Side-chain swaps in an antibody Fv against Cx9C motif-containing protein 4

The target was mitochondrial Cx9C motif-containing protein 4 from leotiomyceta.

Target sequence: MAQSSPKNDVDAKPPCHPRACAIQDCLTRNNYNEAKCQDAVKALYECCNAFYERYGDDASTPSCPKPSLLRLKMKQQSEGK

Starting Fv, numbered sequentially along each chain: VH: EVQLQESGAELMKPGASVKISCKATGYTSILYNIEWIKQRPGHSLEWIGEIDMLLKLAYYNEKVKGKVTFTADASSNTAYMQLSSLTSEDSAVYYCARAWNLIDYWGQGTTLTVSS VL: DIELTQSPATLSVTPGDSVSLSCRASQSIGKRLHWYQQKSHESPRLLIKYASELESGIPSRFSGSGSGTDFTLSINSVETEDFGVYFCQQDRGSGTTFGGGTKLDIK

Structure prediction before any mutation:
Amino acid sequence: MAQSSPKNDVDAKPPCHPRACAIQDCLTRNNYNEAKCQDAVKALYECCNAFYERYGDDASTPSCPKPSLLRLKMKQQSEGK
Amino acid sequence: EVQLQESGAELMKPGASVKISCKATGYTSILYNIEWIKQRPGHSLEWIGEIDMLLKLAYYNEKVKGKVTFTADASSNTAYMQLSSLTSEDSAVYYCARAWNLIDYWGQGTTLTVSS
Amino acid sequence: DIELTQSPATLSVTPGDSVSLSCRASQSIGKRLHWYQQKSHESPRLLIKYASELESGIPSRFSGSGSGTDFTLSINSVETEDFGVYFCQQDRGSGTTFGGGTKLDIK
Repeated sequence: MAQSSPKNDVDAKPPCHPRACAIQDCLTRNNYNEAKCQDAVKALYECCNAFYERYGDDASTPSCPKPSLLRLKMKQQSEGK
Repeated sequence: EVQLQESGAELMKPGASVKISCKATGYTSILYNIEWIKQRPGHSLEWIGEIDMLLKLAYYNEKVKGKVTFTADASSNTAYMQLSSLTSEDSAVYYCARAWNLIDYWGQGTTLTVSS
Repeated sequence: DIELTQSPATLSVTPGDSVSLSCRASQSIGKRLHWYQQKSHESPRLLIKYASELESGIPSRFSGSGSGTDFTLSINSVETEDFGVYFCQQDRGSGTTFGGGTKLDIK
């Protein structure tokens, strides 16, 4: 059972902040081995996608990349599957 | 305290290749893309492309086909841009910049001079 | 590609004057239009984001307006440190483009 959904963190202040913190925590725990933190990164991108779906591409949060960059990153992740 | 430190000025001959570095400092810098922007004297800024520092994936402006290659070294938080087959048209200042929700921090620029 | 056209190319003004700089997009970009200042021998500095949001640390004499295709940067009572070149930038689609710039010169 998923205890936190990336979409639930759209309402955080700033939006998606818990997902950004989770990535930093993961990197710190793993000596900045980003390969071990890919799931945390994916969760941030899902939150950010929900943020832009809800508020539009003109919205911003310091926790999320710009919409076109987000889409590039998510496209790259789906192609790696 | 985000900082982007670029490598020093380069004087090159036509036909050579050059590699410009951009070292980012800060623990979250690998989550951002590094943007590369060209500015010829008296001209506007021209976007060259970007590299995802985490995934090491590059996206290039269609107008720079085959001129440019982006690479990255995550262990040193450094992005690289290699320009090949240099001509006088490549003489410019080259900026790296960080992009997340928008371009927010710029390197100091690297001046490239290509002369015979 | 989305083209940005800035006008005028050059403005010559006296400190204390108020000015407006124009940026037009070749197609609608919503509010994803940002303004940068570049002083001689410096890298660009972000002034206005999302058409109208003043960046932290930027003086309130700077303001931005517009959406869609027509955008304006205004400077109320130009100061000597404001002389330089101003660029607009859009990042609506993949990649980004910059306008040709407006040079703000002292008269």

Every structure and binding effect described here was predicted by computation, not measured.

The first candidate carried heavy-chain D52K + light-chain R92W. Both original residues formed salt bridges, D52 with target K73 and R92 with target D57 and D58. Predicted binding was far weaker than for the starting design, which remained the parent. No reliable pose emerged, plausibly because both charge pairings were removed and a lysine now faced target K73.

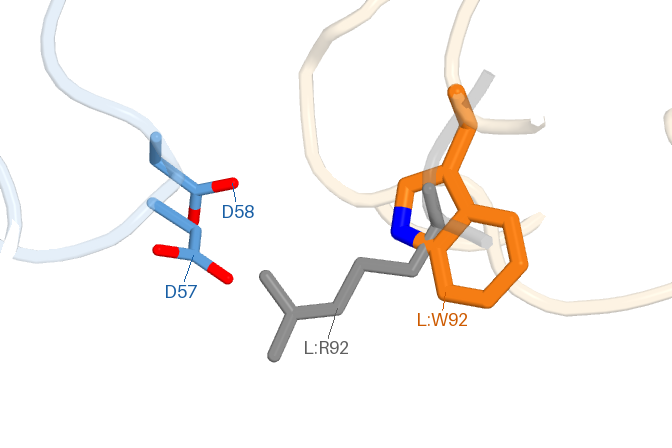
Light-chain R92W is shown with target D57 and D58, with the old side chain gray, the new one orange and target residues blue. Dashes in these pictures mark polar contacts in a single prediction; the discussion ignores those that don't recur across predictions.

Heavy-chain L57Y + light-chain Y50N replaced residues lying against target Q76 and S60, respectively. Computed binding was essentially unchanged, and the parent was kept. The tyrosine still met Q76, while the asparagine hydrogen-bonded to S60, apparently an even trade.

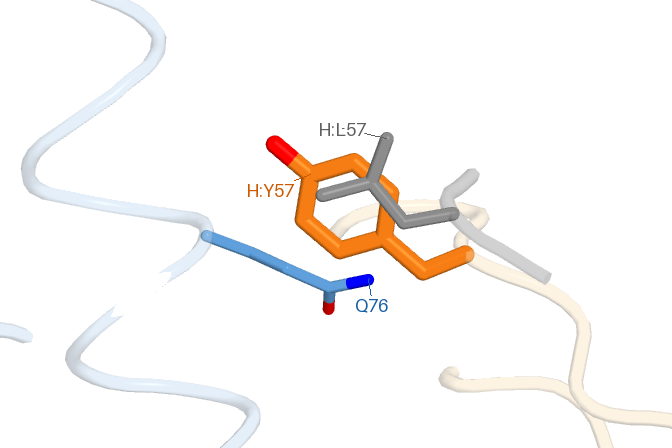
Heavy-chain L57Y is shown beside target Q76.

Next came heavy-chain L31Y + light-chain G95P. L31 rested on target I23 and V41, whereas G95 only grazed target K66. This candidate was a poorer predicted binder and was dropped. Its placement was uncertain, but tyrosine may have crowded the hydrophobic patch, or proline may have distorted CDR-L3.

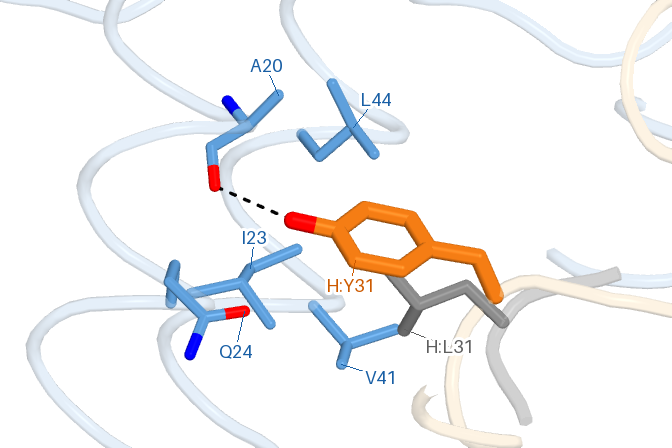
Heavy-chain L31Y is shown among target A20, I23, Q24, V41 and L44.

Light-chain R32W + R92K changed two arginines: R32 lightly touched target D57, D58, A59, K66 and P67, and R92 paired with the two aspartates. Computed binding went down, so the parent stayed. The model gave no dependable arrangement. Since lysine preserved the charge at position 92, the loss could reflect arginine's reach there, the swap at position 32, or both.

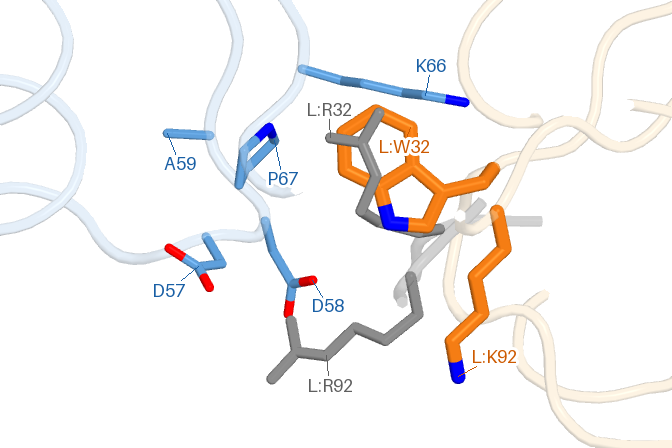
Light-chain R32W + R92K is shown with target D57, D58, A59, K66 and P67.

The single swap light-chain S94V altered a CDR-L3 serine that brushed target S68. Predicted binding was stronger, and the candidate became the parent. Valine packed against target S68 and L72, and the light-chain R92 backbone gained a hydrogen bond to S68. Covering this helix with a nonpolar side chain probably outweighed the contacts that heavy-chain W100 lost with target L44, P62 and S63.

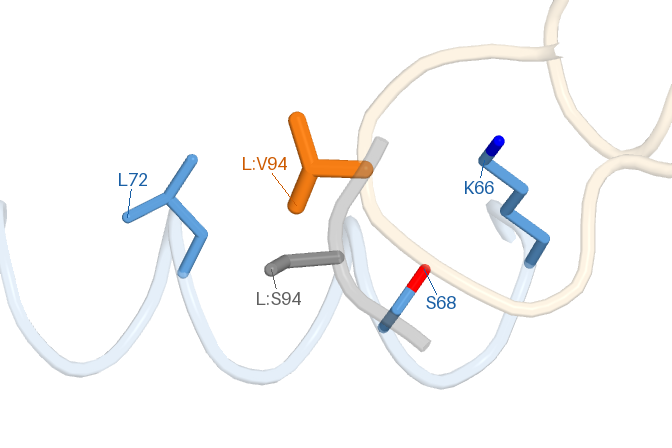
Light-chain S94V is shown near target K66, S68 and L72.

Light-chain R32G + G93R followed. In the new parent, R32 leaned on target K66, and the G93 backbone hydrogen-bonded to target K66 and S68. The result was a far poorer predicted binder and was discarded. With no trustworthy pose, lost packing and a bulky positive residue near K66 were only possible explanations.

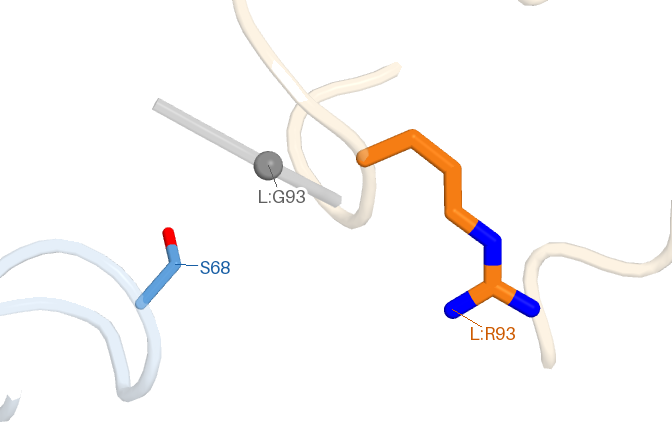
Light-chain G93R, laid onto the parent's pose, is shown with target S68.

In heavy-chain I30L + L57S, the outgoing residues contacted target L27 and Q76, respectively. Predicted binding held about level, and neither swap was retained. The new leucine lay on target Y32, while serine scarcely reached Q76. Added contacts from heavy-chain W100 and the light-chain V94 backbone may have compensated.

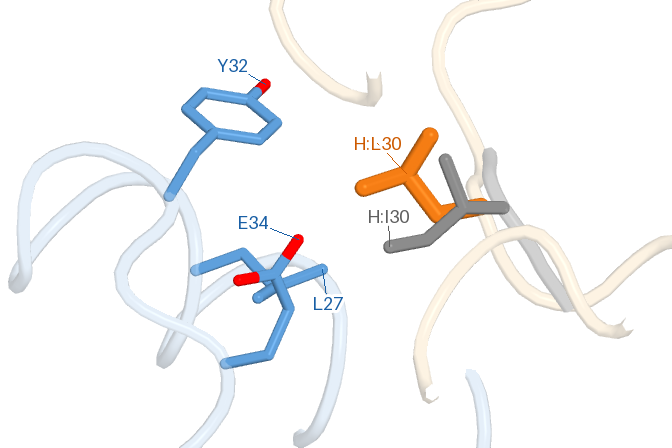
Heavy-chain I30L is shown with target L27, Y32 and E34.

Heavy-chain L57V + light-chain R32K shortened the side chains that packed against target Q76 and K66. Computed binding went down, leaving the parent in place. Valine kept the Q76 contact, but lysine left K66 for a hydrogen bond to the target D57 backbone, and heavy-chain W100 exchanged target K73 for L44. Because position 57 had tolerated other residues, R32K was the likelier cause.

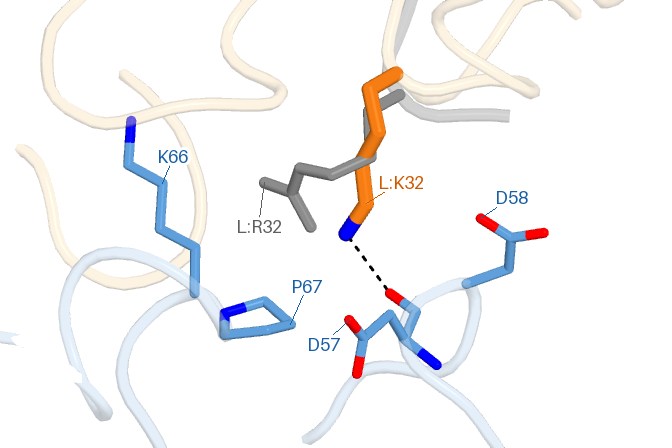
Light-chain R32K is shown with target D57, D58, K66 and P67.

Heavy-chain T28F + light-chain T96S involved peripheral positions: T28 skimmed target Q24 and Y32, and T96 had no persistent target contact. The candidate was a better predicted binder and took over as parent. Phenylalanine only grazed Q24 and serine made no lasting contact, so the contacts did not explain the gain.

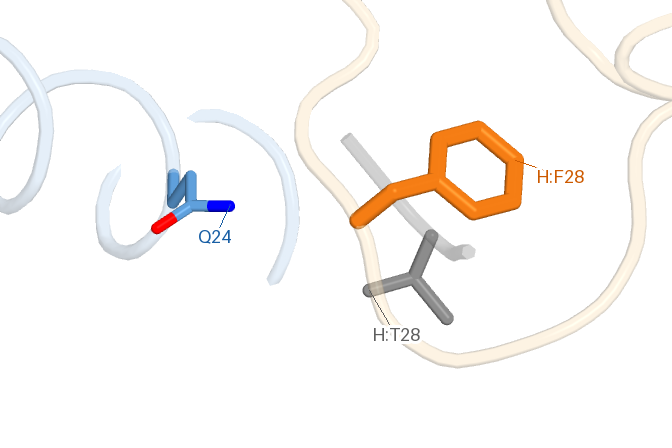
Heavy-chain T28F is shown beside target Q24.

Light-chain R32L + Y50D replaced the residues resting on target K66 and S60. Predicted binding was much weaker, and the pair was set aside. Neither new residue held a target contact, and heavy-chain W100 lost target K73. Beyond the missing packing, removing a positive charge and adding a negative one probably suited the region around target D57 and D58 poorly.

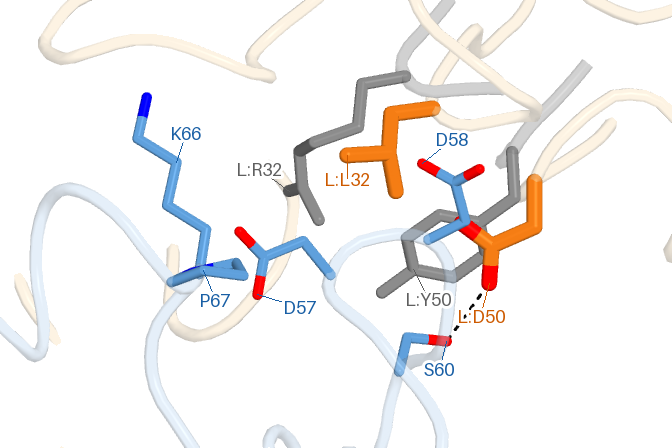
Light-chain R32L + Y50D is shown with target D57, D58, S60, K66 and P67.

Heavy-chain D52G + Y59D changed CDR-H2, where D52 paired with target K73, and Y59 lay across target L72 and Q76, hydrogen-bonding to the latter. Computed binding went down, and the parent was retained. Glycine hardly touched K73 and the new aspartate had no stable partner. Losing the salt bridge and aromatic packing likely cost more than heavy-chain W100 recovered by reaching target L69.

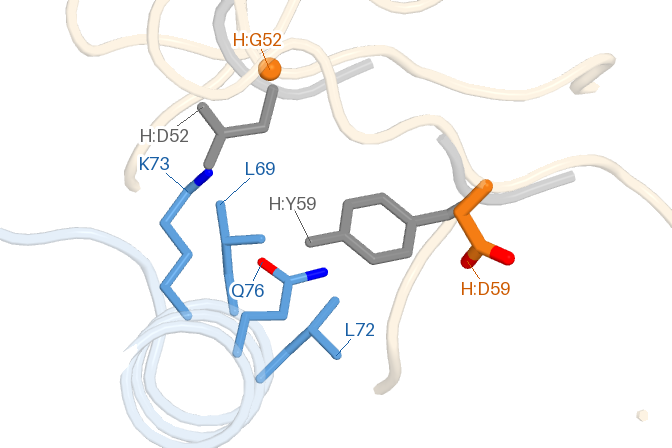
Heavy-chain D52G + Y59D is shown with target L69, L72, K73 and Q76.

The next candidate was heavy-chain L31I + light-chain G93D. L31 sat against target I23, and the G93 backbone bonded to target K66 and S68. Computed binding went up, and both swaps were carried forward. Isoleucine stayed on I23, aspartate kept only the backbone bond to K66, and heavy-chain I30 gained target Y32. A closer hydrophobic fit or a negative charge near K66 may have helped, but neither swap was tested alone.

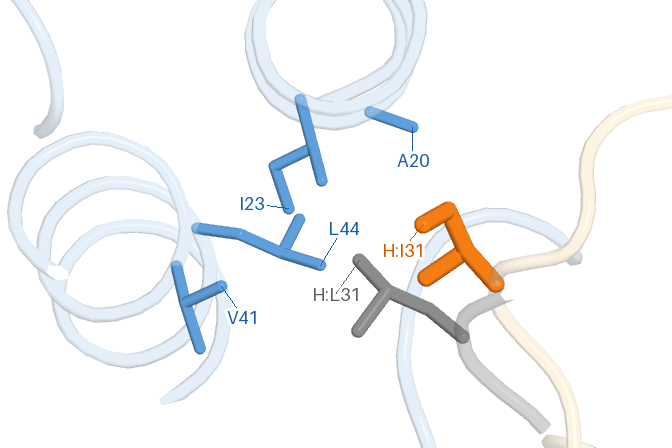
Heavy-chain L31I is shown among target A20, I23, V41 and L44.

Heavy-chain I30Y + light-chain V94Y enlarged two packing residues. I30 touched target L27 and Y32, and V94 covered target S68, L69 and L72. Predicted binding was about the same, so the parent stood. Both tyrosines kept those partners. A new salt bridge from heavy-chain E35 to target K66 may have offset the backbone hydrogen bonds lost along light-chain positions 91 to 94.

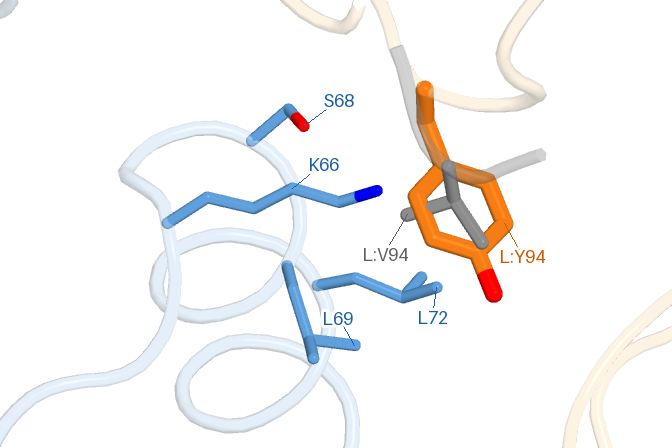
Light-chain V94Y is shown with target K66, S68, L69 and L72.

Heavy-chain I34M + A99Q changed two residues lacking any consistent target contact. The candidate was a better predicted binder and became the parent. Glutamine packed against target K66, while methionine remained out of contact. Heavy-chain L57 gained packing on target Q76, and heavy-chain W100 lost its packing on target S63. The longer reach of glutamine was a plausible reason, although an indirect effect of methionine could not be excluded.

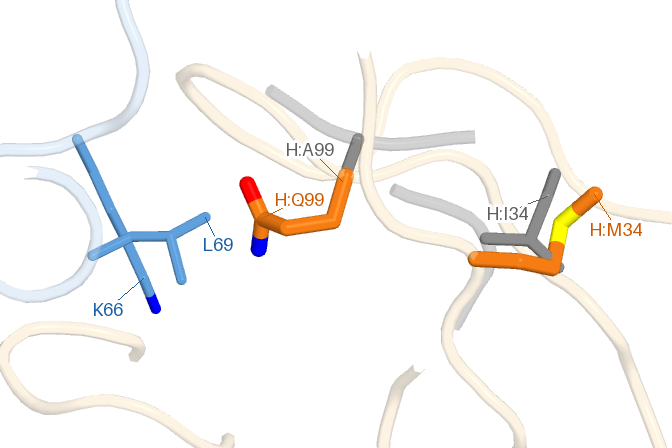
Heavy-chain I34M + A99Q is shown with target K66 and L69.

Heavy-chain I31F + M53K replaced an isoleucine seated on target A20 and I23 and a methionine with no regular target partner. Computed binding went down sharply, and the swaps were rejected. Phenylalanine contacted target I23 and L27, and lysine only brushed target E34. Heavy-chain Y27 and F28 gained contacts, but heavy-chain W100 lost target K73 and light-chain V94 lost its bond to target S68, suggesting that the ring had shifted the interface.

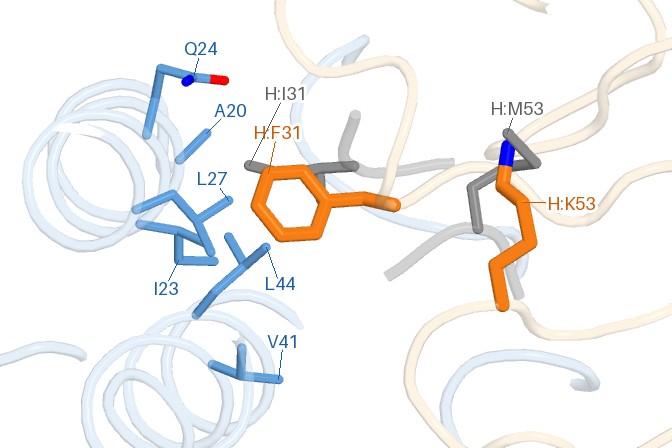
Heavy-chain I31F + M53K is shown with target A20, I23, Q24, L27, V41 and L44.

The best design combined heavy-chain T28F + L31I + I34M + A99Q with light-chain G93D + S94V + T96S, and was a far better predicted binder than the start.

Final Fv: VH: EVQLQESGAELMKPGASVKISCKATGYFSIIYNMEWIKQRPGHSLEWIGEIDMLLKLAYYNEKVKGKVTFTADASSNTAYMQLSSLTSEDSAVYYCARQWNLIDYWGQGTTLTVSS VL: DIELTQSPATLSVTPGDSVSLSCRASQSIGKRLHWYQQKSHESPRLLIKYASELESGIPSRFSGSGSGTDFTLSINSVETEDFGVYFCQQDRDVGSTFGGGTKLDIK

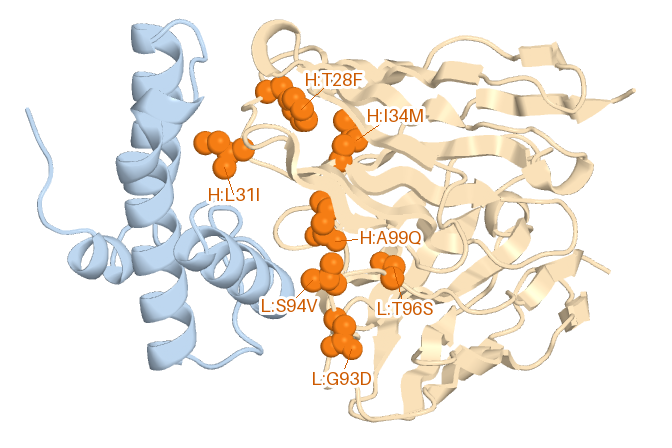
The final complex is shown with the target pale blue, the binder pale orange and side chains that differ from the start as orange spheres.

Overall, the predictions favored a binder that surrounded the target loop ending at K66. Heavy-chain W100 and N101, never varied, bonded to its backbone, heavy-chain Q99 and light-chain R32 packed against K66, and the CDR-L3 backbone bonded to target K66 and S68. On the adjoining helix, they favored acidic heavy-chain D52 opposite target K73, aromatic heavy-chain Y59 over target L72 and Q76, and valine or tyrosine at light-chain 94. Target I23 was best served by an aliphatic residue at heavy-chain 31, while heavy-chain 30 and 57 appeared more permissive. Judging from paired swaps, the changes to avoid were aromatics at heavy-chain 31, loss of heavy-chain D52 or light-chain R32 or R92, arginine at light-chain 93, and aspartate in place of heavy-chain Y59 or light-chain Y50.